# Interface edits in a nanobody directed at a Burkholderia adhesin

The target was an adhesin from Burkholderia, with the sequence: MSKTIFGDADNDHVTLNTATTIGLRSAYADFEKSEQDINNFEVSIYERKASNGEGVDGKDVIGVSFTAKLIPGMKGLGNANRLGKSINYVISPENGEILAIYLAR

The starting nanobody, numbered sequentially rather than by an antibody scheme, was: EVQLVESGGGVVQPGRSLRLSCAASGFTIGYYEMHWVRQAPGKGLEWIGNINLFGLTDLNPSLKSLVTISRDDSTNTLYLQMNSLRAEDTAIYYCARLDQSSNGFDYWGKGTLVTVSS

In silico complex, binder last:
């Protein structure tokens, strides 16, 4: 299978609901405060269902991760091997509000 | 008190598979980025890979086809699956928790020894 702009997915598109779209905008606005180069990151969006045991505090959440790319050819510990500091956002599936931010400081 | 305890190490023959466990206590493992690191005899630390709080894994490209990282939130346990083991995989294997505020590892296990011998 050839890769798409969505990684190894077989789909040629995605559809985001309103809460996810608001959450992605809010997460990116917050990410910009870190002054990191977005070209060094990949962004991933997750659905975590409480019914699957995957939620946070027993609630469904949306995850938005800005994951820093690995430095080519570097050896060392994982976070030192990256082109930046990854930031993870926990988003309300009800309204797109940022519920928590997990970042390196 | 945060603790990480690795287990599952031992002596294995080349070509076999082995799954290591890292039991976490004192914190919820699913809220942190967790890493596996190893140290072969006489060598420095080598990063194996990580899993973020949402389950996305990143792996050392040199090990990508040989290892898998997973997590079981219900047992608060991190796993490292290693396949097609080779003599060079002999090492002490550590799990570590990433400190989101300092960009470094704040807690390490004491490690579990894997010896791959023919």
């Amino acid at each position: 299978m050839s890769k798409t702009i969505f990684g190894d997915a077989d789909n040629d598109h995605v559809t985001l609901n309103t809460a996810t779209t608001i959450g992605l905008r809010s997460a990116y606005a917050d990410f910009e405060k870190s002054e990191q180069d977005i070209n060094n990151f990949e962004v991933s969006i997750y659905e975590r269902k409480a019914s699957n045991g995957e939620g946070v505090d027993g609630k469904d959440v949306i995850g938005v991760s800005f994951t820093a790319k690995l430095i080519p050819g570097m050896k060392g510990l994982g976070n030192a091997n990256r082109l930046g500091k990854s930031i993870n956002y926990v988003i309300s599936p009800e309204n797109g509000e940022i519920l928590a931010i997990y970042l390196a400081r | 008190e945060v603790q990480l305890v690795e287990s599952g190490g031992g002596v294995v023959q080349p070509g076999r598979s082995l799954r290591l466990s890292c039991a976490a206590s004192g914190f919820t493992i699913g809220y942190y980025e967790m890493h596996w690191v190893r140290q072969a005899p006489g060598k420095g630390l080598e990063w194996i890979g990580n899993i973020n709080l949402f389950g996305l894994t990143d792996l050392n490209p040199s090990l990508k086809s040989l290892v898998t990282i997973s997590r079981d939130d219900s047992t608060n346990t991190l796993y490292l699956q290693m396949n097609s083991l080779r003599a060079e995989d002999t090492a002490i294997y550590y799990c570590a928790r990433l400190d989101q505020s300092s960009n470094g590892f704040d807690y390490w296990g004491k490690g579990t020894l894997v010896t791959v011998s023919s």

All structures and outcomes described here were predicted by a model, not measured in experiments.

## CDR2 and CDR3

The first step combined F54L in CDR2 with N103Y and F105L in CDR3, and gave a predicted loss against the starting design, the initial reference. F54 had rested against target Y46, R48, G63 and V90, N103 against target K85, and F105 against target L77. The variant could not be placed reliably. Removing the phenyl rings may have loosened the packing, but no edit was isolated.

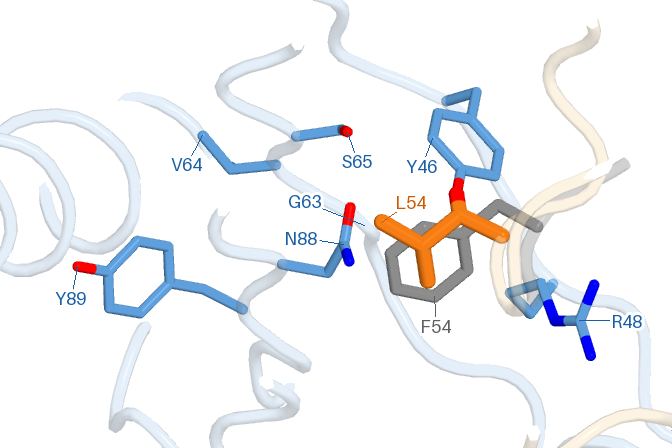
Binder edit F54L, with the old side chain in gray, the new one in orange, and target residues including Y46, R48 and G63 in blue. Each close-up shows one of several predicted models, with close polar atoms joined by dashes; the text counts only contacts that most of the models share.

H35S in CDR1 and S101V in CDR3 were together predicted to be harmless, and the reference was kept. Both sites were peripheral: position 35 lost a faint contact with target G78, and position 101 grazed target R105 instead of L103. Binder N50 also lost its hydrogen bond to target R82, at no evident net cost.

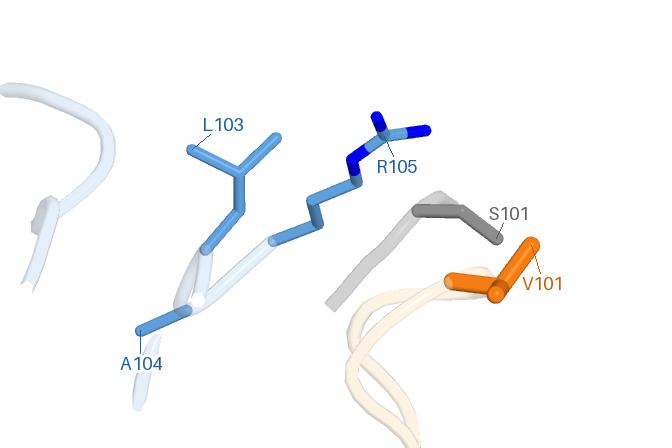
S101V beside target L103, A104 and R105.

With L53Y in CDR2 and Q100W and N103E in CDR3, the nanobody was less likely to bind, by the model. L53 had lain against target N88 and Y102, while Q100 had hydrogen-bonded to the backbone of target L103. The larger aromatic groups may have crowded this patch, although no dependable complex emerged to show it.

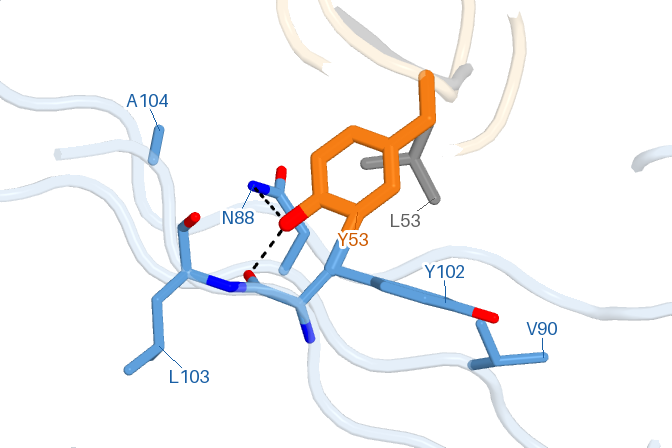
L53Y near target N88, V90 and Y102.

N103G alone was expected to leave affinity about the same and was not adopted. The asparagine had met target K85 and formed a backbone hydrogen bond with N79, whereas glycine only brushed target N79 and R105. Those asparagine contacts therefore seemed dispensable.

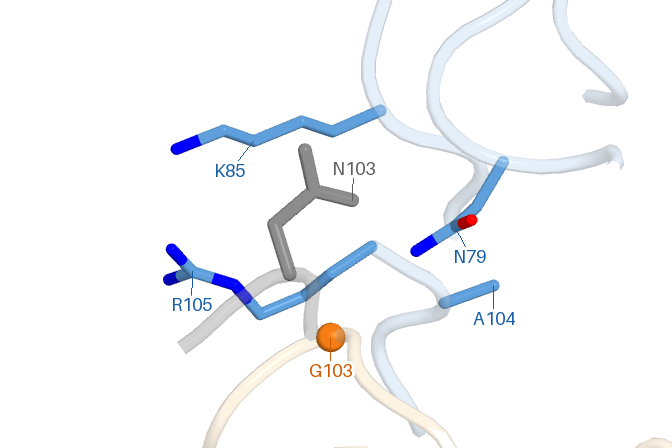
N103G with target N79, K85 and R105.

The CDR2 edit D58I brought neither a predicted gain nor a loss, so the reference stood. Isoleucine gave up the salt bridge to target R82 and settled against target T67 and L70. Binder E33 paired with that arginine instead, which, along with the new nonpolar contact, may have compensated.

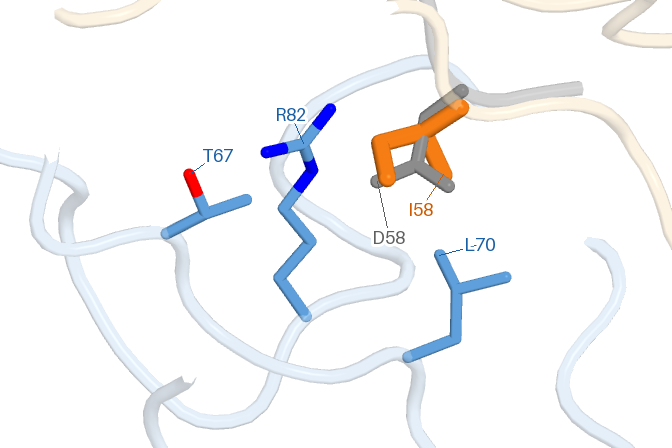
D58I among target T67, L70 and R82.

A step joining N52K and L53I in CDR2 to Q100Y in CDR3 was inferior by the score. It removed the amides that had hydrogen-bonded to target S65 and the L103 backbone, and reshaped the side chain lying on target N88 and Y102. Lost polar contacts were a plausible cause, but the new arrangement was too uncertain to interpret.

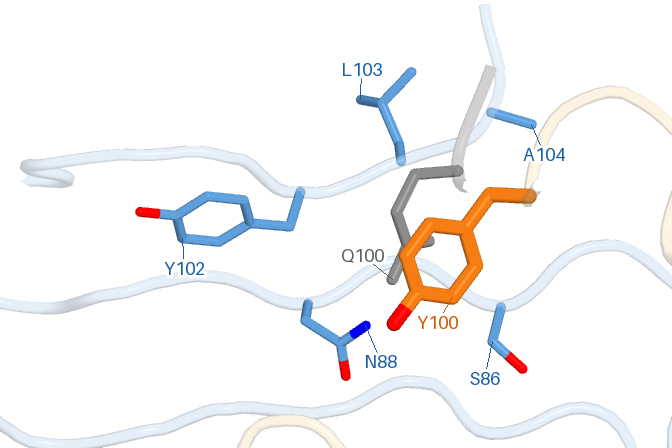
Q100Y near target N88, Y102 and L103.

N52Q and F54M, together with L98K in CDR3, produced a large predicted loss. Flexible methionine replaced the flat ring beside target Y46 and R48, glutamine lengthened the side chain bonded to target S65, and lysine put a charge where leucine had skimmed target N79. The model found no convincing placement, and any of these edits could have contributed.

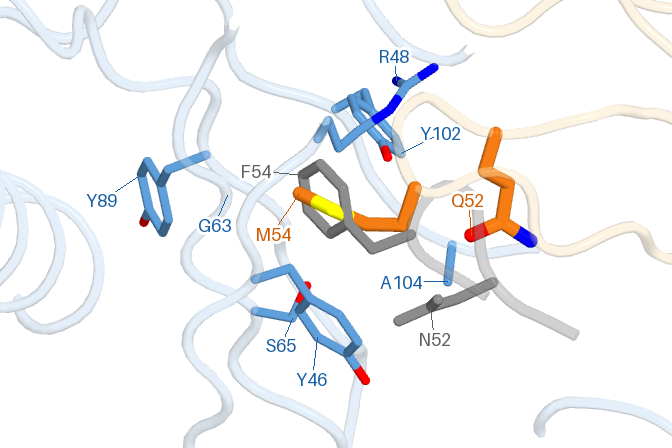
F54M and N52Q with target Y46, R48 and S65.

The CDR3 pair S101W and N103Y was predicted to be harmful. S101 had scarcely reached target L103, while N103 had engaged target N79 and K85. The loop may have lacked room for both bulky rings, though the variant's own contacts could not be established.

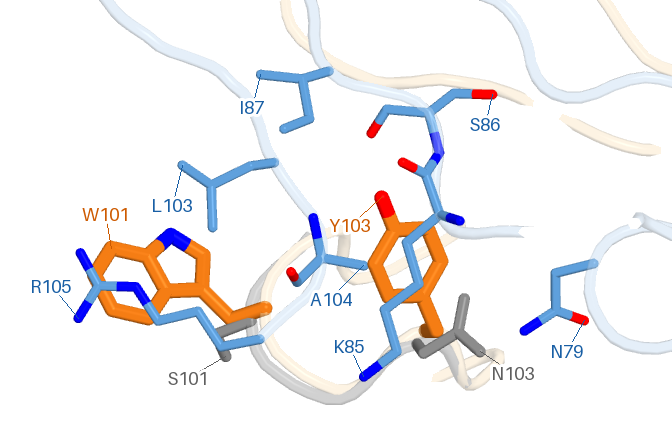
S101W and N103Y laid onto the earlier design's pose, near target N79, K85 and L103.

## Around target Y46, S65 and N79

L56G in CDR2 and G104D in CDR3 yielded a predicted gain, and this variant became the reference. L56 had leaned on target Y46 and T67, whereas glycine retained only a light touch on Y46. G104 had grazed target N79, and aspartate found no consistent partner. These contacts did not explain the gain, and neither edit could be credited alone. A change in loop conformation was possible, since binder N103 now hydrogen-bonded to the backbone of target R105.

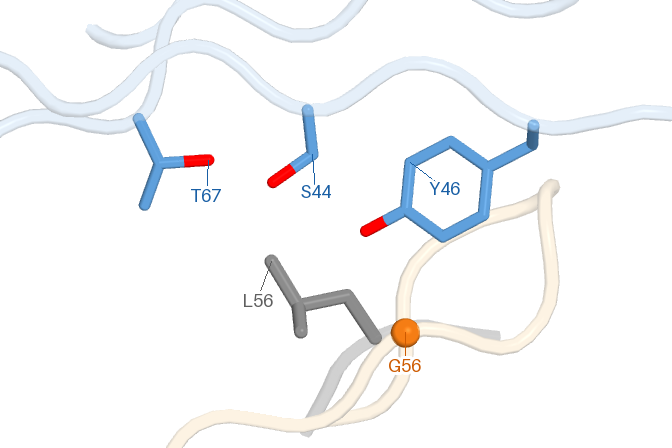
L56G beside target S44, Y46 and T67.

Made on this new reference, the CDR2 edits N52R, F54E and D58G were expected to reduce affinity sharply. D58G removed the salt bridge to target R82, and N52R put a long cation where asparagine had lightly met target Y46, S65 and N88. F54E substituted a carboxylate for a well-packed ring, which is generally costly because charged groups resist losing their water. No trustworthy complex was obtained.

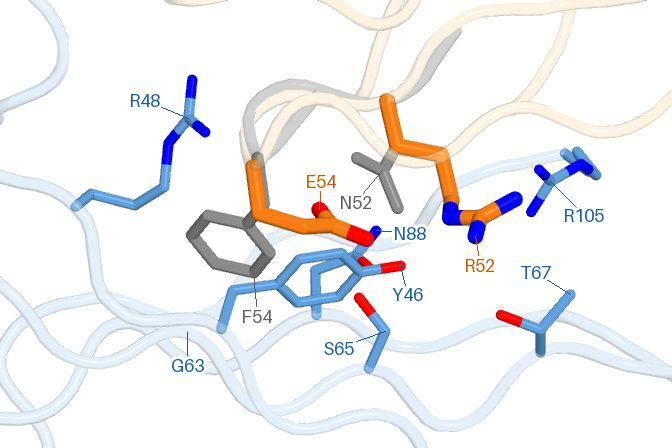
F54E and N52R superimposed on the earlier design's pose, with target Y46, R48 and S65.

Next came E33T in CDR1 with N52Q and N103Y, a combination inferior by the score. Y103 spread across target N79, K85, L103 and A104 and hydrogen-bonded to the S86 backbone, while T33 and Q52 made only marginal contacts. However, the bonds from binder position 103 to target N79 and R105 disappeared, as did that from binder N50 to target R82. The broader packing apparently failed to repay what was lost.

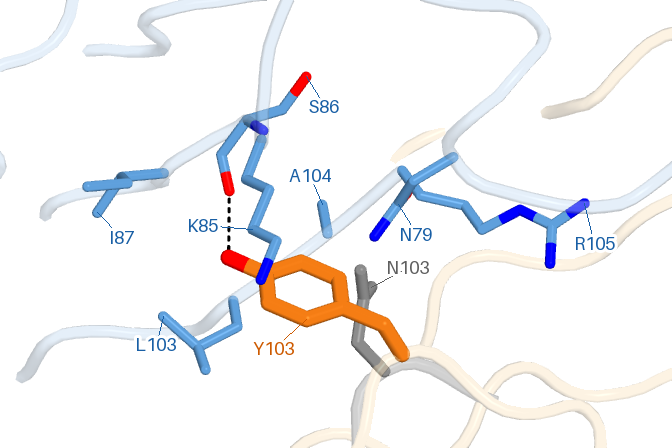
N103Y among target N79, K85, S86 and L103.

F54V, on its own, made the nanobody far less likely to bind, by the model. In the reference, phenylalanine occupied a site formed by the target's strand residues Y46, R48, G63, N88 and V90, with its backbone hydrogen-bonded to R48. The valine variant had no well-defined placement. Hydrophobicity alone thus seemed insufficient, probably because a short, branched side chain could not span the site.

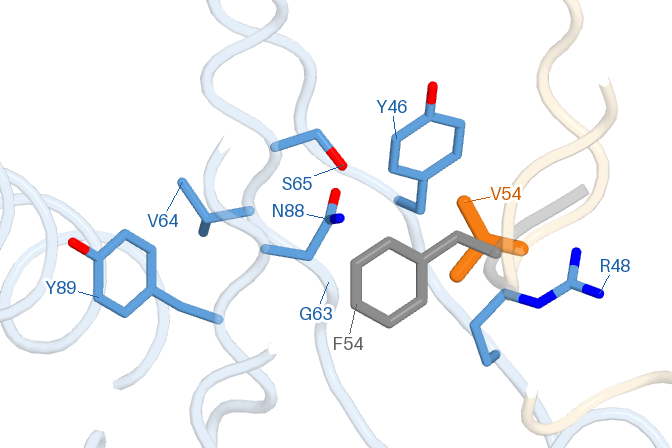
F54V laid onto the earlier design's pose, beside target Y46, R48, G63 and N88.

F54T was predicted to be very harmful. Threonine resembles valine in shape but carries a hydroxyl, and it too left the binding geometry unresolved. Target G63, having no side chain, may leave a hollow that the phenyl ring filled and these shorter residues could not.

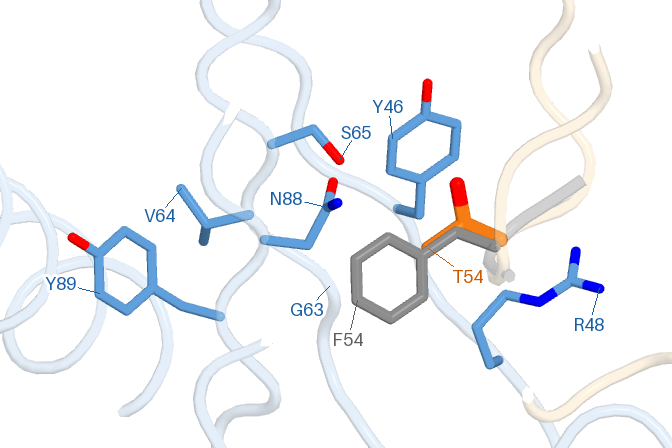
F54T overlaid on the earlier design's pose, with target Y46, G63 and S65.

## The target's C-terminal end and neighboring strands

N103G was then tried in the presence of G56 and D104. It was expected to enhance affinity and was carried into the reference. Position 103 lost its bond to target N79 but used its backbone to bond with target R105. Around it, binder E33 gained a hydrogen bond to the target R105 backbone, binder Q100 paired backbone to backbone with target L103, and binder F105 reached target R105, although binder W47 lost contact with target G78. Glycine may have let CDR3 settle closer to the end of the target chain. Its earlier neutrality suggested that the benefit depended on the intervening edits.

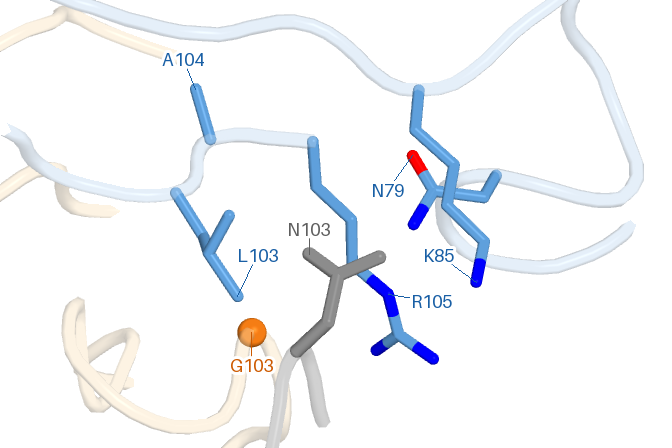
N103G with target N79, L103, A104 and R105.

A predicted loss followed from the CDR3 edits L98Q and S102Y. Leucine had fitted against target A104 and R105, which glutamine hardly reached, and Y102 of the binder made no lasting contact. Binder E33 also lost its packing with target A104, while binder Y31 gained a hydrogen bond to target D57. Weaker nonpolar packing at position 98 was a plausible cause, though not an isolated one.

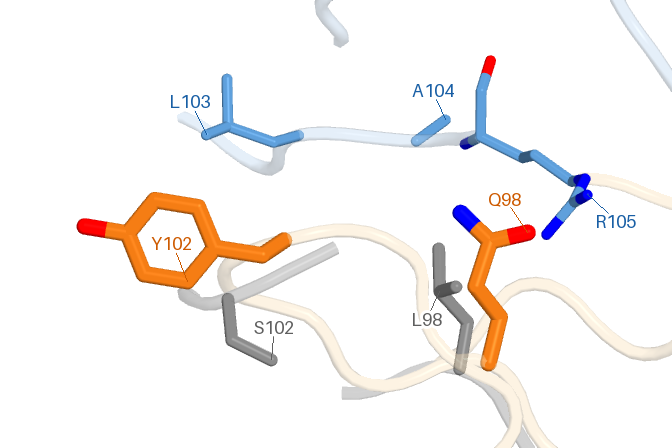
L98Q and S102Y near target L103, A104 and R105.

F54G was far inferior by the score. It removed the entire side chain from the site around target Y46, G63 and V90, and the model could no longer position the nanobody with confidence. Glycine could in principle still make the backbone bond to target R48, so the result again pointed to the ring.

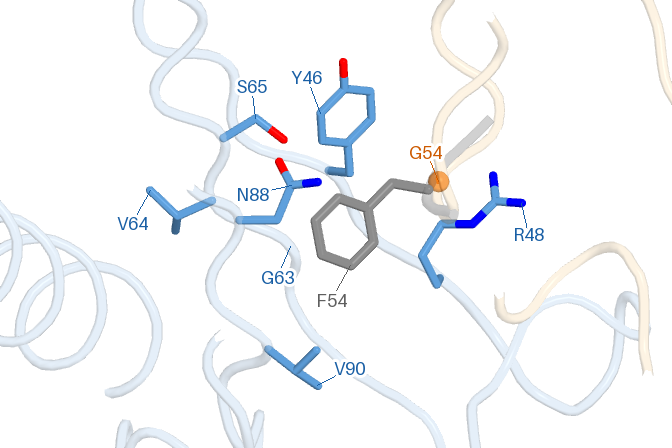
F54G laid onto the earlier design's pose, near target Y46, R48, G63 and V90.

Combining N50D and F54I in CDR2 with D104S in CDR3 was expected to reduce affinity greatly. N50 had only skirted target R82 and R105, and D104 had been similarly marginal at R105. With no reliable structure for the variant, suspicion fell mainly on the loss of the phenyl ring, as the single edits at position 54 had suggested.

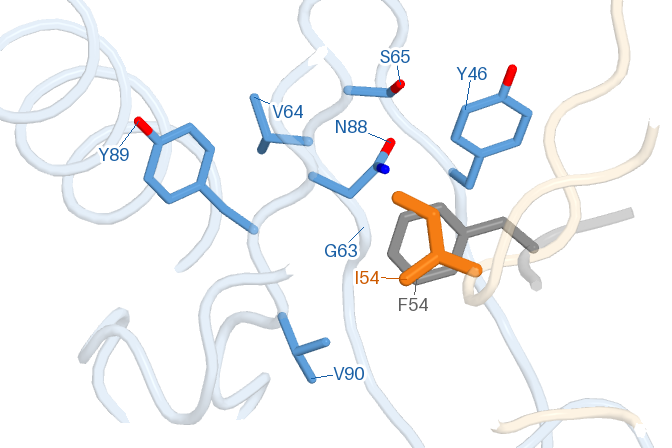
F54I among target Y46, G63, N88 and V90.

## Around target L70, K85 and R105

N50Y and D58R in CDR2, with G103A in CDR3, were predicted to be helpful, and all entered the reference. Y50 lay against target R105, which asparagine had only brushed. R58 exchanged the salt bridge with target R82 for packing against target T67 and L70 and hydrogen bonds to the backbones of A68 and R105. Arginine suits such a surface, having a long aliphatic stem and a tip that donates hydrogen bonds. A103 preserved the backbone bond to target R105. The new CDR2 contacts offered a likely explanation, but the edits were not separated.

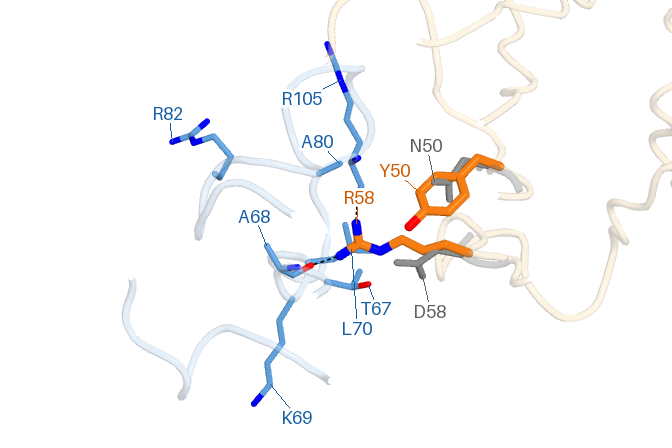
D58R and N50Y with target T67, A68, L70 and R105.

A103E left the nanobody less likely to bind, by the model. Glutamate kept the backbone bond to target R105 and added a salt bridge to target K85 and contact with L103, so the contacts alone did not account for the loss. The cost of confining and partly desolvating a flexible, charged side chain may have outweighed them.

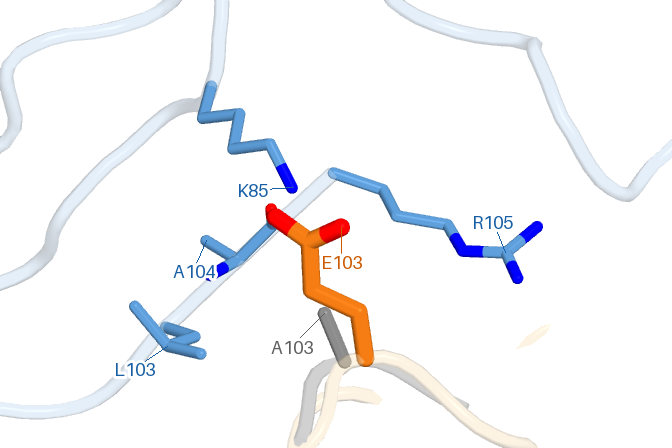
A103E beside target K85, L103 and R105.

## The interface as a whole

The best design carried N50Y, L56G, D58R, N103A and G104D. It represented a large predicted gain over the start, and its interface was modelled with confidence.

Its sequence was: EVQLVESGGGVVQPGRSLRLSCAASGFTIGYYEMHWVRQAPGKGLEWIGYINLFGGTRLNPSLKSLVTISRDDSTNTLYLQMNSLRAEDTAIYYCARLDQSSADFDYWGKGTLVTVSS

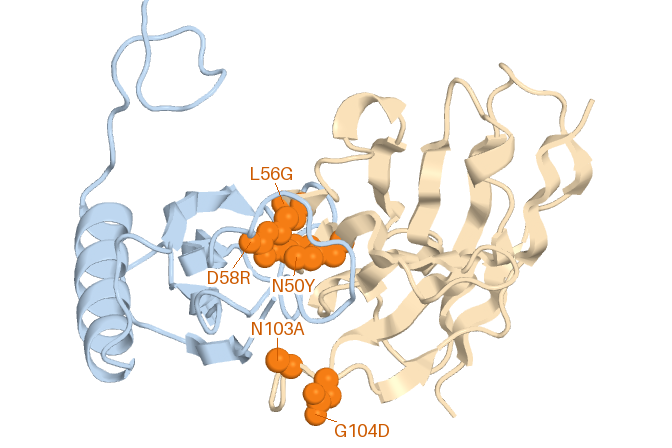
The whole final complex, with the target in pale blue, the binder in pale orange, and side chains that differ from the start as orange spheres.

The predictions most clearly favored phenylalanine at binder position 54, set against target Y46, R48, G63, N88 and V90. Every variant that replaced it fared worse, and valine, threonine and glycine each caused a large loss alone. Nearby, binder L53 and Q100 covered target Y102, and binder Y31 met target V56 and D57. Another hydrophobic cluster, binder V37, L45, W47, F105 and W108, surrounded target L77, although its framework members were never varied.

Around target A104 and R105, the favored binder offered aromatic Y50, nonpolar L98, and hydrogen bonds to the target backbone from E33 and R58. Position 103 did best as glycine or alanine, bonding through its own backbone, once the pair G56 and D104 was present. The predictions argued against glutamate at 103 and, on the weaker evidence of combined edits, against longer side chains at 52, polar ones at 98 and bulky aromatics across 100 to 103.